The binder covers a patch of strands and loops bordered by helices, where exposed backbone lies among charged and nonpolar side chains. This surface belongs to the protein with UniProt accession Q08BA6, and the sequence used may be just one domain of it.

Target sequence: ESEYEERRDAEARRVKSGIKQASIFTLEECARIEAKIDEVVAKADKGLYREHTVDRAPLRNKYFFGEGYTYGAQLEKRGPGQERLYSKGEVDDIPDWVHELVIDRLVTHGVIPEGFVNSAVINDYQPGGCIVSHVDPIHIFERPIVSVSFFSDSALCFGCKFLFKPIRVSEPVLHLPVRRGSVTVLSGYAADDITHCIRPQDIKERRAVIILRKTRADAPRLDS

Starting nanobody (VHH), 123 residues: EVQLVESGGGLVKPGGSLRLSCAASGFTFSEYAAAWFRQAPGKEREFVSAIWSGGSTTYADSVKGRFTISRDNAKNSLYLQMNSLRAEDTAVYYCAADHWIEYGSLPSEYDYWGQGTLVTVSS

A model of the two together, with the target as the first chain:
Amino acid sequence: ESEYEERRDAEARRVKSGIKQASIFTLEECARIEAKIDEVVAKADKGLYREHTVDRAPLRNKYFFGEGYTYGAQLEKRGPGQERLYSKGEVDDIPDWVHELVIDRLVTHGVIPEGFVNSAVINDYQPGGCIVSHVDPIHIFERPIVSVSFFSDSALCFGCKFLFKPIRVSEPVLHLPVRRGSVTVLSGYAADDITHCIRPQDIKERRAVIILRKTRADAPRLDS
Amino acid sequence: EVQLVESGGGLVKPGGSLRLSCAASGFTFSEYAAAWFRQAPGKEREFVSAIWSGGSTTYADSVKGRFTISRDNAKNSLYLQMNSLRAEDTAVYYCAADHWIEYGSLPSEYDYWGQGTLVTVSS
Repeated sequence: ESEYEERRDAEARRVKSGIKQASIFTLEECARIEAKIDEVVAKADKGLYREHTVDRAPLRNKYFFGEGYTYGAQLEKRGPGQERLYSKGEVDDIPDWVHELVIDRLVTHGVIPEGFVNSAVINDYQPGGCIVSHVDPIHIFERPIVSVSFFSDSALCFGCKFLFKPIRVSEPVLHLPVRRGSVTVLSGYAADDITHCIRPQDIKERRAVIILRKTRADAPRLDS
Repeated sequence: EVQLVESGGGLVKPGGSLRLSCAASGFTFSEYAAAWFRQAPGKEREFVSAIWSGGSTTYADSVKGRFTISRDNAKNSLYLQMNSLRAEDTAVYYCAADHWIEYGSLPSEYDYWGQGTLVTVSS
């Protein structure tokens, strides 16, 4: 019992060692970026993006820019390591405003080096939306994984298991707040060695996140 | 030079209100998280409230619904509106700020601190 709690505390410290967070984006910058996110949503609703730019799910839509990757029905085999980058040109380029309003600010604050980012995804959650436990595909993306939160606050949960009969989500090893306008940087153990999710109860209002990544030079790509 | 200077403290009757201010200088305040802490005589410094650059706020349970944190980036100022004051709110109130913040409620997260302003709630 106490040995179990000691192991969980030790794992939480390992997870924390791979996490950095910073308050960077001002109220005015957040409002500007959020308006741009709404423009992306509107453009997608009009069918004006390339097919693989937009991925729709209940209470969560994803918008891939620069690079996108397969999962679900696009895969010949399921499981870890099966994700593949779409062919060049299958997703829309990263919009100029993402560079100007988000990426450049992160470079200025020393979060990422200039030229690092070639993939930007916007996840847009409605209340009660979620993302199940996962690791961002190690064979596709370099580290760190950088994200910036918008609209509302939420939490990133580490180490949750989804249990069935009845359906429930286990207590996280670490419950990490992700606040509007704050940057979260995942590397090391936090990025590679433990899953993360967002629980439905942690999305109380509309929330969006912009996730900024670099694809690996050896990342596998779909055959053209 | 980075400075945080609190003002607005004083003597107030129970049930009354006060508004504290913190003037920031020497850094780009709008990009920082900022917080209020307080310390009563003989007690440890305790978290009151924090506000992030994007407007997110959090409050200690003991002050929720009575206190409101806000910021005015044009004036480089942080505020704490304290309503329904109680004797147990008597303390020196401190302003704090930092860039690298996870929870916002831990004094160790903040590098910059003001000198404090005294609030006394007494009949």

All structures and binding outcomes here are computed, and none rests on experiment. Numbering runs sequentially along each chain, not by an antibody scheme.

At the start, the binder's Glu31 in CDR1 forms a salt bridge with target Arg105. In CDR2, Ser53 hydrogen-bonds along the target stretch from Ser23 to Leu27, while Trp52 and Ser56 rest against target Arg179. In CDR3, His99 pairs with the backbone of target Ser23, and Trp100 lies across target Lys20, Gln21 and Ala22. This design is the current lead as we begin.

## Round 1

Q: Binder Ile101 grazes target Gln21 and Ala22, Glu102 rests on Gln21, and Ser108 has no lasting contact. How are I101V, E102D and S108E together expected to affect binding?

A: It is likely impaired relative to the current lead, which stays. The binder has no reliable placement, and we cannot single out one substitution from this result.

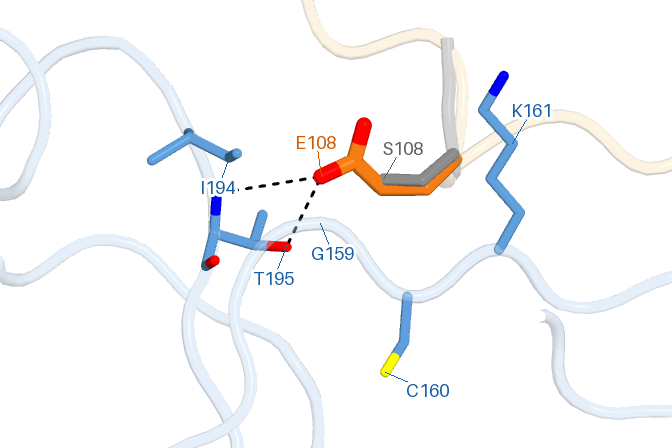
S108E near target Cys160, Lys161 and Ile194, with the old binder laid onto the new pose, the old side chain gray, the new one orange and target residues blue. Each close-up shows one of several predicted models, with close polar atoms joined by dashes; the description keeps to bonds found in a majority of the models.

## Round 2

Q: With S108E alone, at a serine that makes no steady contact, does the binder hold on as well as before?

A: No, it is predicted to hold on less well, and the substitution is dropped. No dependable pose emerges, a loss the starting contacts do not explain.

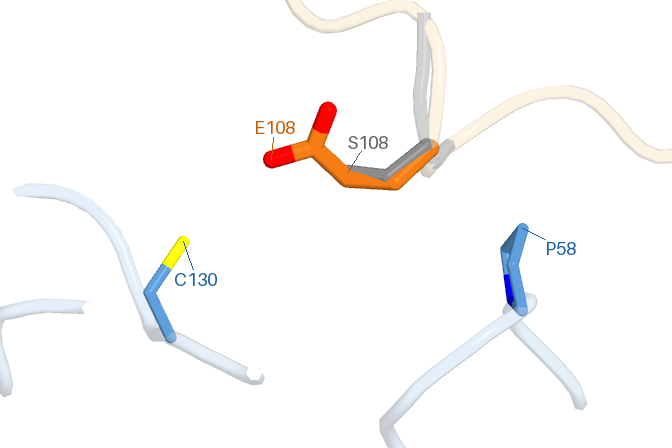
S108E near target Pro58 and Cys130, with the old binder overlaid on the new pose.

## Round 3

Q: Binder Ser30 brushes target Thr26, and Ile101 brushes Gln21 and Ala22. Are S30R and I101V predicted to strengthen or weaken binding?

A: They probably weaken predicted binding, so the current lead stands. The pose is too uncertain to suggest a cause.

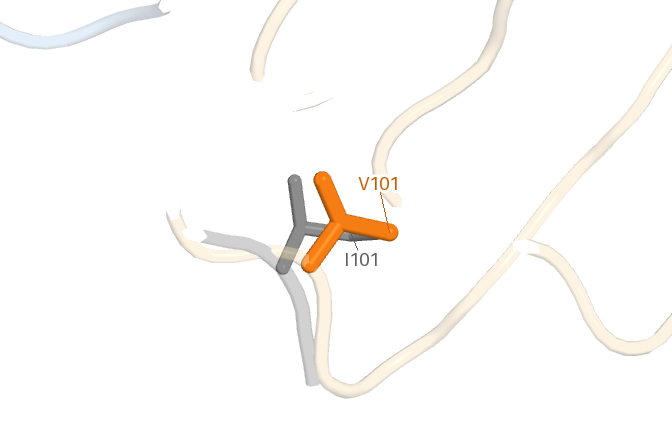
I101V with the old binder overlaid on the new pose and no target residue near enough to draw.

## Round 4

Q: Binder Ile101 lightly touches target Gln21 and Ala22, and Glu102 leans on Gln21. Should we expect I101V with E102D to keep, gain or lose binding?

A: The prediction is a large gain, and this becomes the current lead. Val101 makes a backbone hydrogen bond with the backbone of Gln21, while Asp102 keeps the packing and adds a salt bridge to target Lys16. The backbones of binder Glu31 and Tyr103 also gain bonds to target Ser23 and Arg179, respectively.

Each new side chain is one carbon smaller, which may help the loop settle, though the credit belongs to the pair. Round 1 differs only by S108E, so that substitution spoils the predicted gain in this setting.

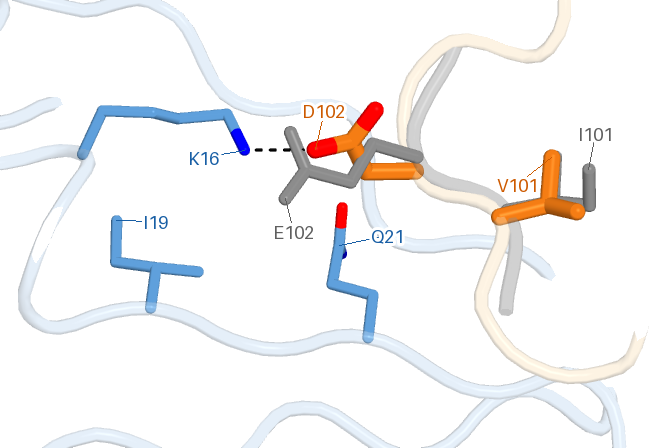
I101V and E102D beside target Lys16, Ile19 and Gln21.

## Round 5

Q: Binder Asp102 pairs with target Lys16 and rests on Gln21. What happens to affinity with D102T?

A: Predicted affinity rises, and the substitution is kept. Thr102 gives up the salt bridge but still lies against Gln21, now hydrogen-bonding to it, and its backbone bonds to target Arg179. An exposed salt bridge often yields little because water competes for both charges, so these new bonds may be worth more.

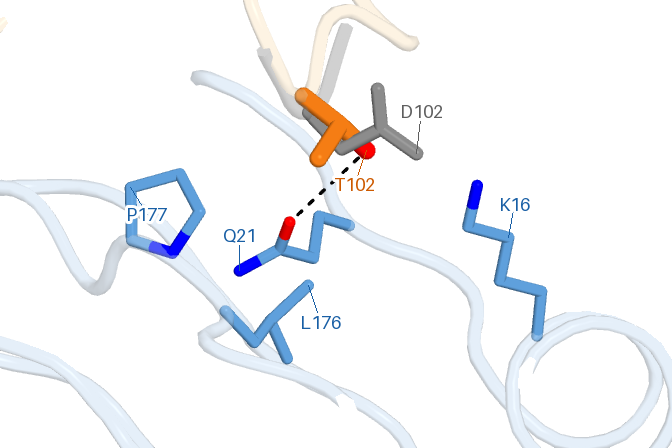
D102T among target Lys16, Gln21, Leu176 and Pro177.

## Round 6

Q: Binder Thr102 hydrogen-bonds to target Gln21 and Arg179. What is the expected outcome of T102L?

A: Binding is likely much impaired, and threonine stays. The binder adopts a different pose, with Leu102 just skimming target Ser133 and His134. Leucine lacks the hydroxyl, and its forked end may fit poorly beside Gln21.

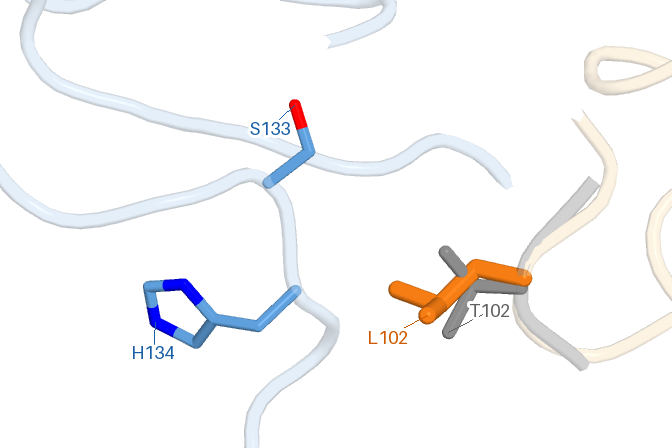
T102L near target Ser133 and His134, with the old binder overlaid on the new pose.

## Round 7

Q: Binder Ser108 still has no regular partner on the target. With S108E, does the current lead hold on as well as before?

A: Yes, and it is predicted to hold on better, so Glu108 is carried forward. It makes no steady contact either, leaving the gain unexplained. The same substitution hurts in round 2, so its effect appears to depend on the rest of CDR3.

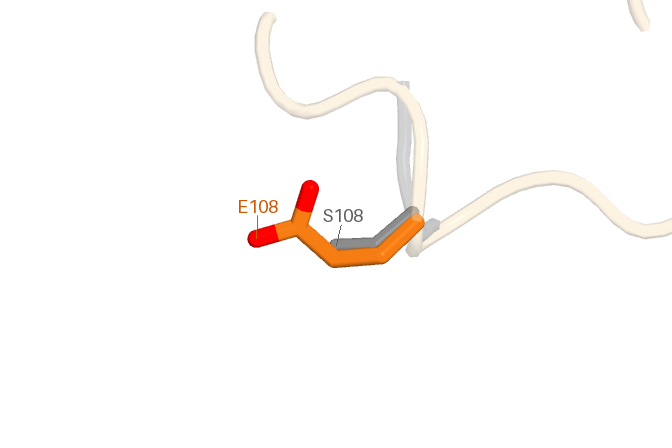
S108E, with no target residue near enough to draw.

## Round 8

Q: Binder Thr102 engages target Gln21 and Arg179, while Ser105 touches nothing consistently. Do T102Q and S105Y strengthen or weaken binding?

A: They are predicted to weaken it, and neither is kept. Gln102 still bonds to target Gln21 and reaches Leu176, but loses the backbone bond to Arg179. Tyr105 finds no partner. Binder Ser56 gains a bond to target Arg179, while Ser53 loses one to the backbone of target Ile24. The lost bonds may outweigh the gains, though the two substitutions are not tested separately.

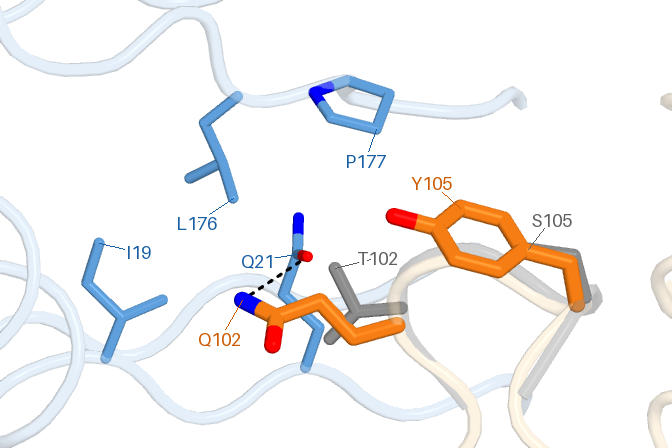
T102Q and S105Y, with target Ile19, Gln21, Leu176 and Pro177.

## Round 9

Q: Binder Val101 now only grazes target Gln21, and Thr102 bonds to Gln21 and Arg179. Would you expect V101T with T102M to keep, gain or lose binding?

A: The variant is likely to lose a great deal of predicted binding, and it is set aside. Without a trustworthy pose, we cannot tell whether the polar group at 101, the longer chain at 102 or their combination is responsible.

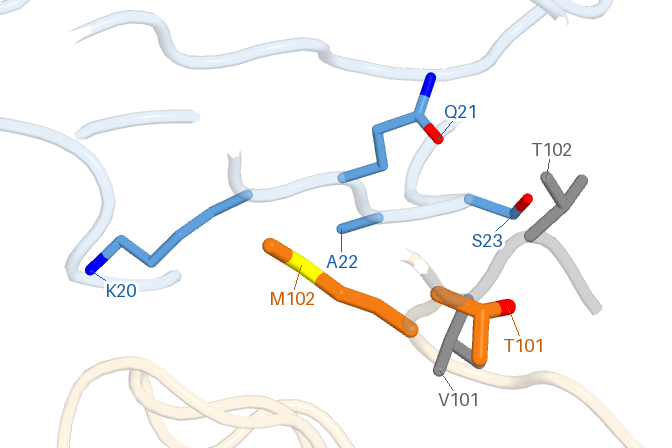
V101T and T102M near target Lys20, Gln21, Ala22 and Ser23, with the old binder overlaid on the new pose.

## Round 10

Q: Binder Phe27 and Ser105 lack steady contacts, while Thr102 holds target Gln21 and Arg179. What happens to affinity with F27R, T102M and S105Y?

A: Predicted affinity rises slightly, and all three enter the current lead. Met102 lies against target Ile19, Gln21 and Leu176 and keeps the backbone bond to Arg179. Binder Glu31 now also rests on target Ile24, while Arg27 and Tyr105 make no lasting contact.

Flexible, unbranched methionine may reach this nonpolar surface in a way leucine cannot. Yet it is also present in round 9, so any benefit seems to depend on the accompanying residues.

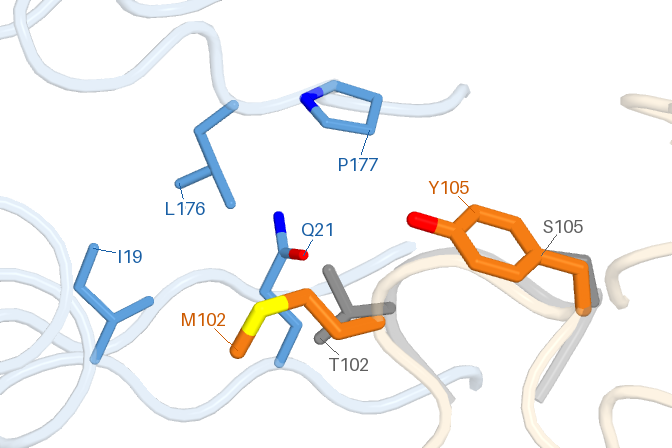
T102M and S105Y, with target Ile19, Gln21, Leu176 and Pro177.

## Round 11

Q: Binder Ser53 hydrogen-bonds to target Ser23, Ile24, Phe25 and Leu27, whereas Ala50 and Tyr105 have no steady partners. How should A50T, S53T and Y105S compare with the current lead?

A: Binding is expected to be impaired, so the current lead remains. Thr53 keeps most of the bonds and presses against Ser23 and Ile24, but loses the bond to the Ile24 backbone. Binder Glu31 loses its contacts with those same two residues. On the other hand, it moves away from the like charge of target Glu29, and binder Val101 regains its backbone bond to Gln21. The added methyl at 53 may crowd a snug site, although the other substitutions could contribute.

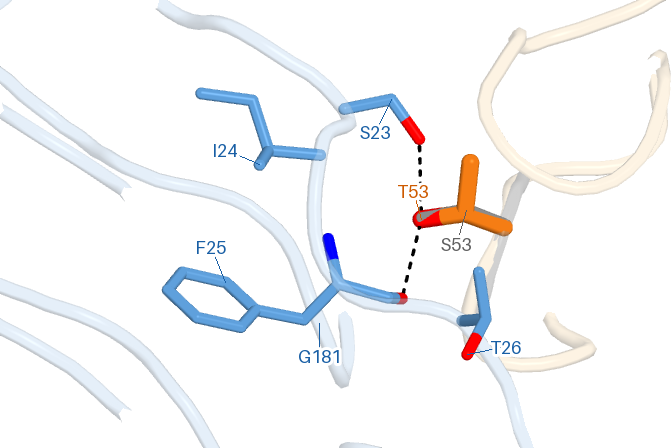
S53T beside target Ser23, Ile24, Phe25, Thr26 and Gly181.

## Round 12

Q: The backbone of binder Gly54 bonds to target Arg180, and Trp100 covers target Lys20, Gln21, Ala22 and Val111. Does a variant with G54V and W100I hold on as well?

A: No, it is predicted to hold on far less well and is discarded. No convincing pose remains. Valine may strain a turn that suits glycine, and isoleucine offers less surface than tryptophan; either could matter.

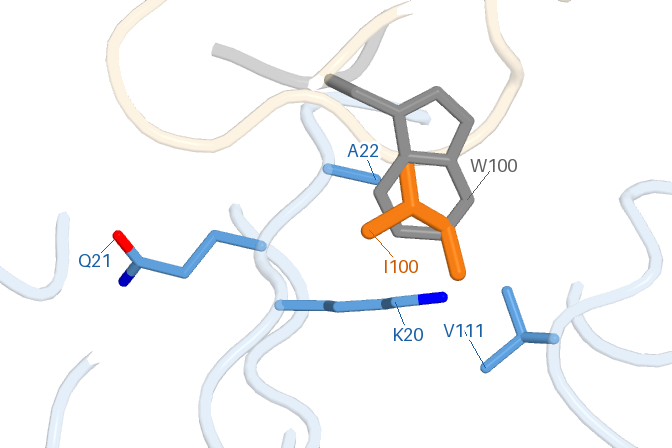
W100I with target Lys20, Gln21, Ala22 and Val111.

## Round 13

Q: Binder Tyr103 makes only glancing contact with target Lys16, Leu174, Leu176, Pro177 and Arg179. Does Y103M strengthen or weaken binding?

A: It is predicted to weaken it greatly, so tyrosine stays. This single substitution leaves the binder without a reliable placement. The rigid ring may brace CDR3, or its light contacts may add up.

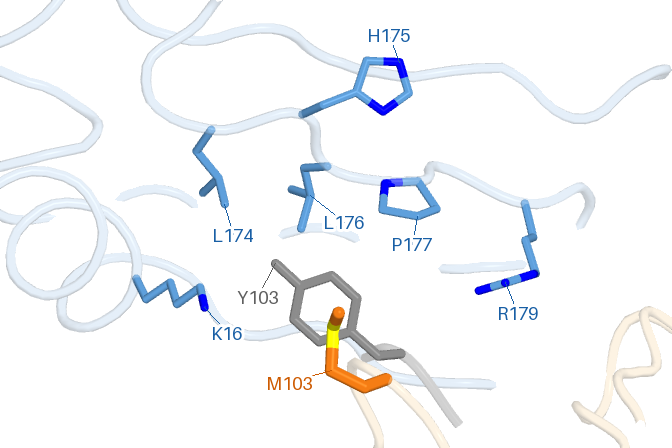
Y103M with target Lys16, Leu174, Leu176, Pro177 and Arg179.

## Round 14

Q: Binder Ala50, Thr58 and Tyr105 have no persistent target contacts. Are A50T, T58Y and Y105S expected to keep, gain or lose binding?

A: A large loss is expected, and the current lead is unchanged. The pose becomes uncertain, and direct contacts offer no explanation. A50T and Y105S also appear in round 11, which makes them suspects without isolating either.

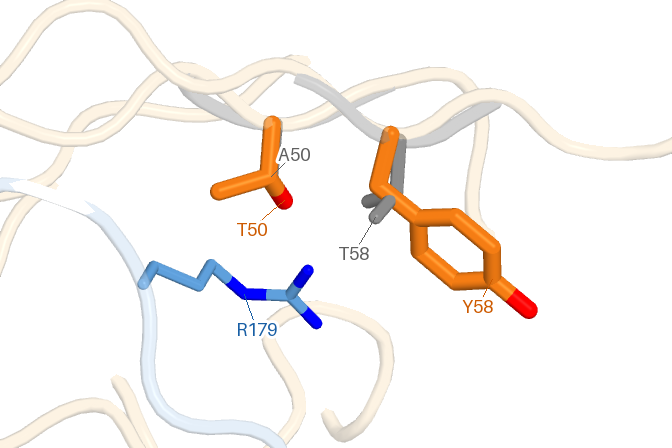
A50T and T58Y, with target Arg179.

## What this target wants

The best design overall comes from round 10 and carries F27R, I101V, E102M, S105Y and S108E. Its interface is confidently modelled, and it is predicted to bind far better than the start.

Final sequence: EVQLVESGGGLVKPGGSLRLSCAASGRTFSEYAAAWFRQAPGKEREFVSAIWSGGSTTYADSVKGRFTISRDNAKNSLYLQMNSLRAEDTAVYYCAADHWVMYGYLPEEYDYWGQGTLVTVSS

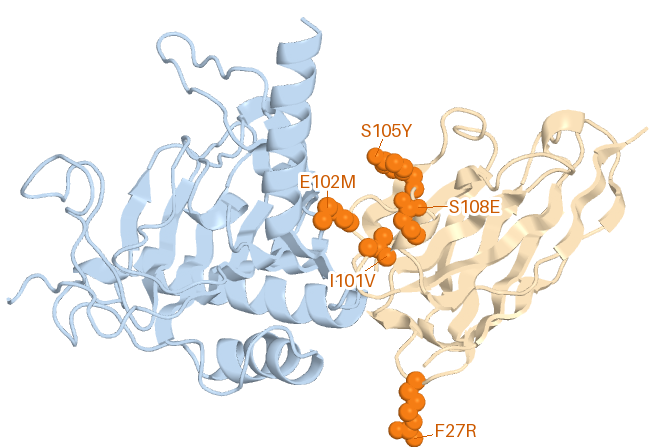
The whole final complex, with the target pale blue, the binder pale orange and side chains that differ from the start as orange spheres.

The predictions favor a binder that hydrogen-bonds along target Ser23 to Leu27, using a small hydroxyl side chain at binder position 53, supported by His99 and the backbones of Glu31 and Ala33. They favor keeping the acid at 31 opposite target Arg105 and His109, Trp52 and Ser56 against target Arg179, the Ser56 bond to target Asp153, and Gly54 beside target Arg180.

In CDR3, they favor aromatic rings at 100 and 103, with valine at 101. Position 102 does best when its backbone bonds to target Arg179 and its side chain fits against Gln21, as threonine does, or as methionine does in suitable company while also reaching Ile19 and Leu176.

They argue against leucine at 102 and methionine at 103 and, from combined substitutions only, against extra bulk at 50, 53, 54 or 58. Glutamate at 108 is favored only in some CDR3 settings, so even a position without target contacts needs judging in the design that will carry it.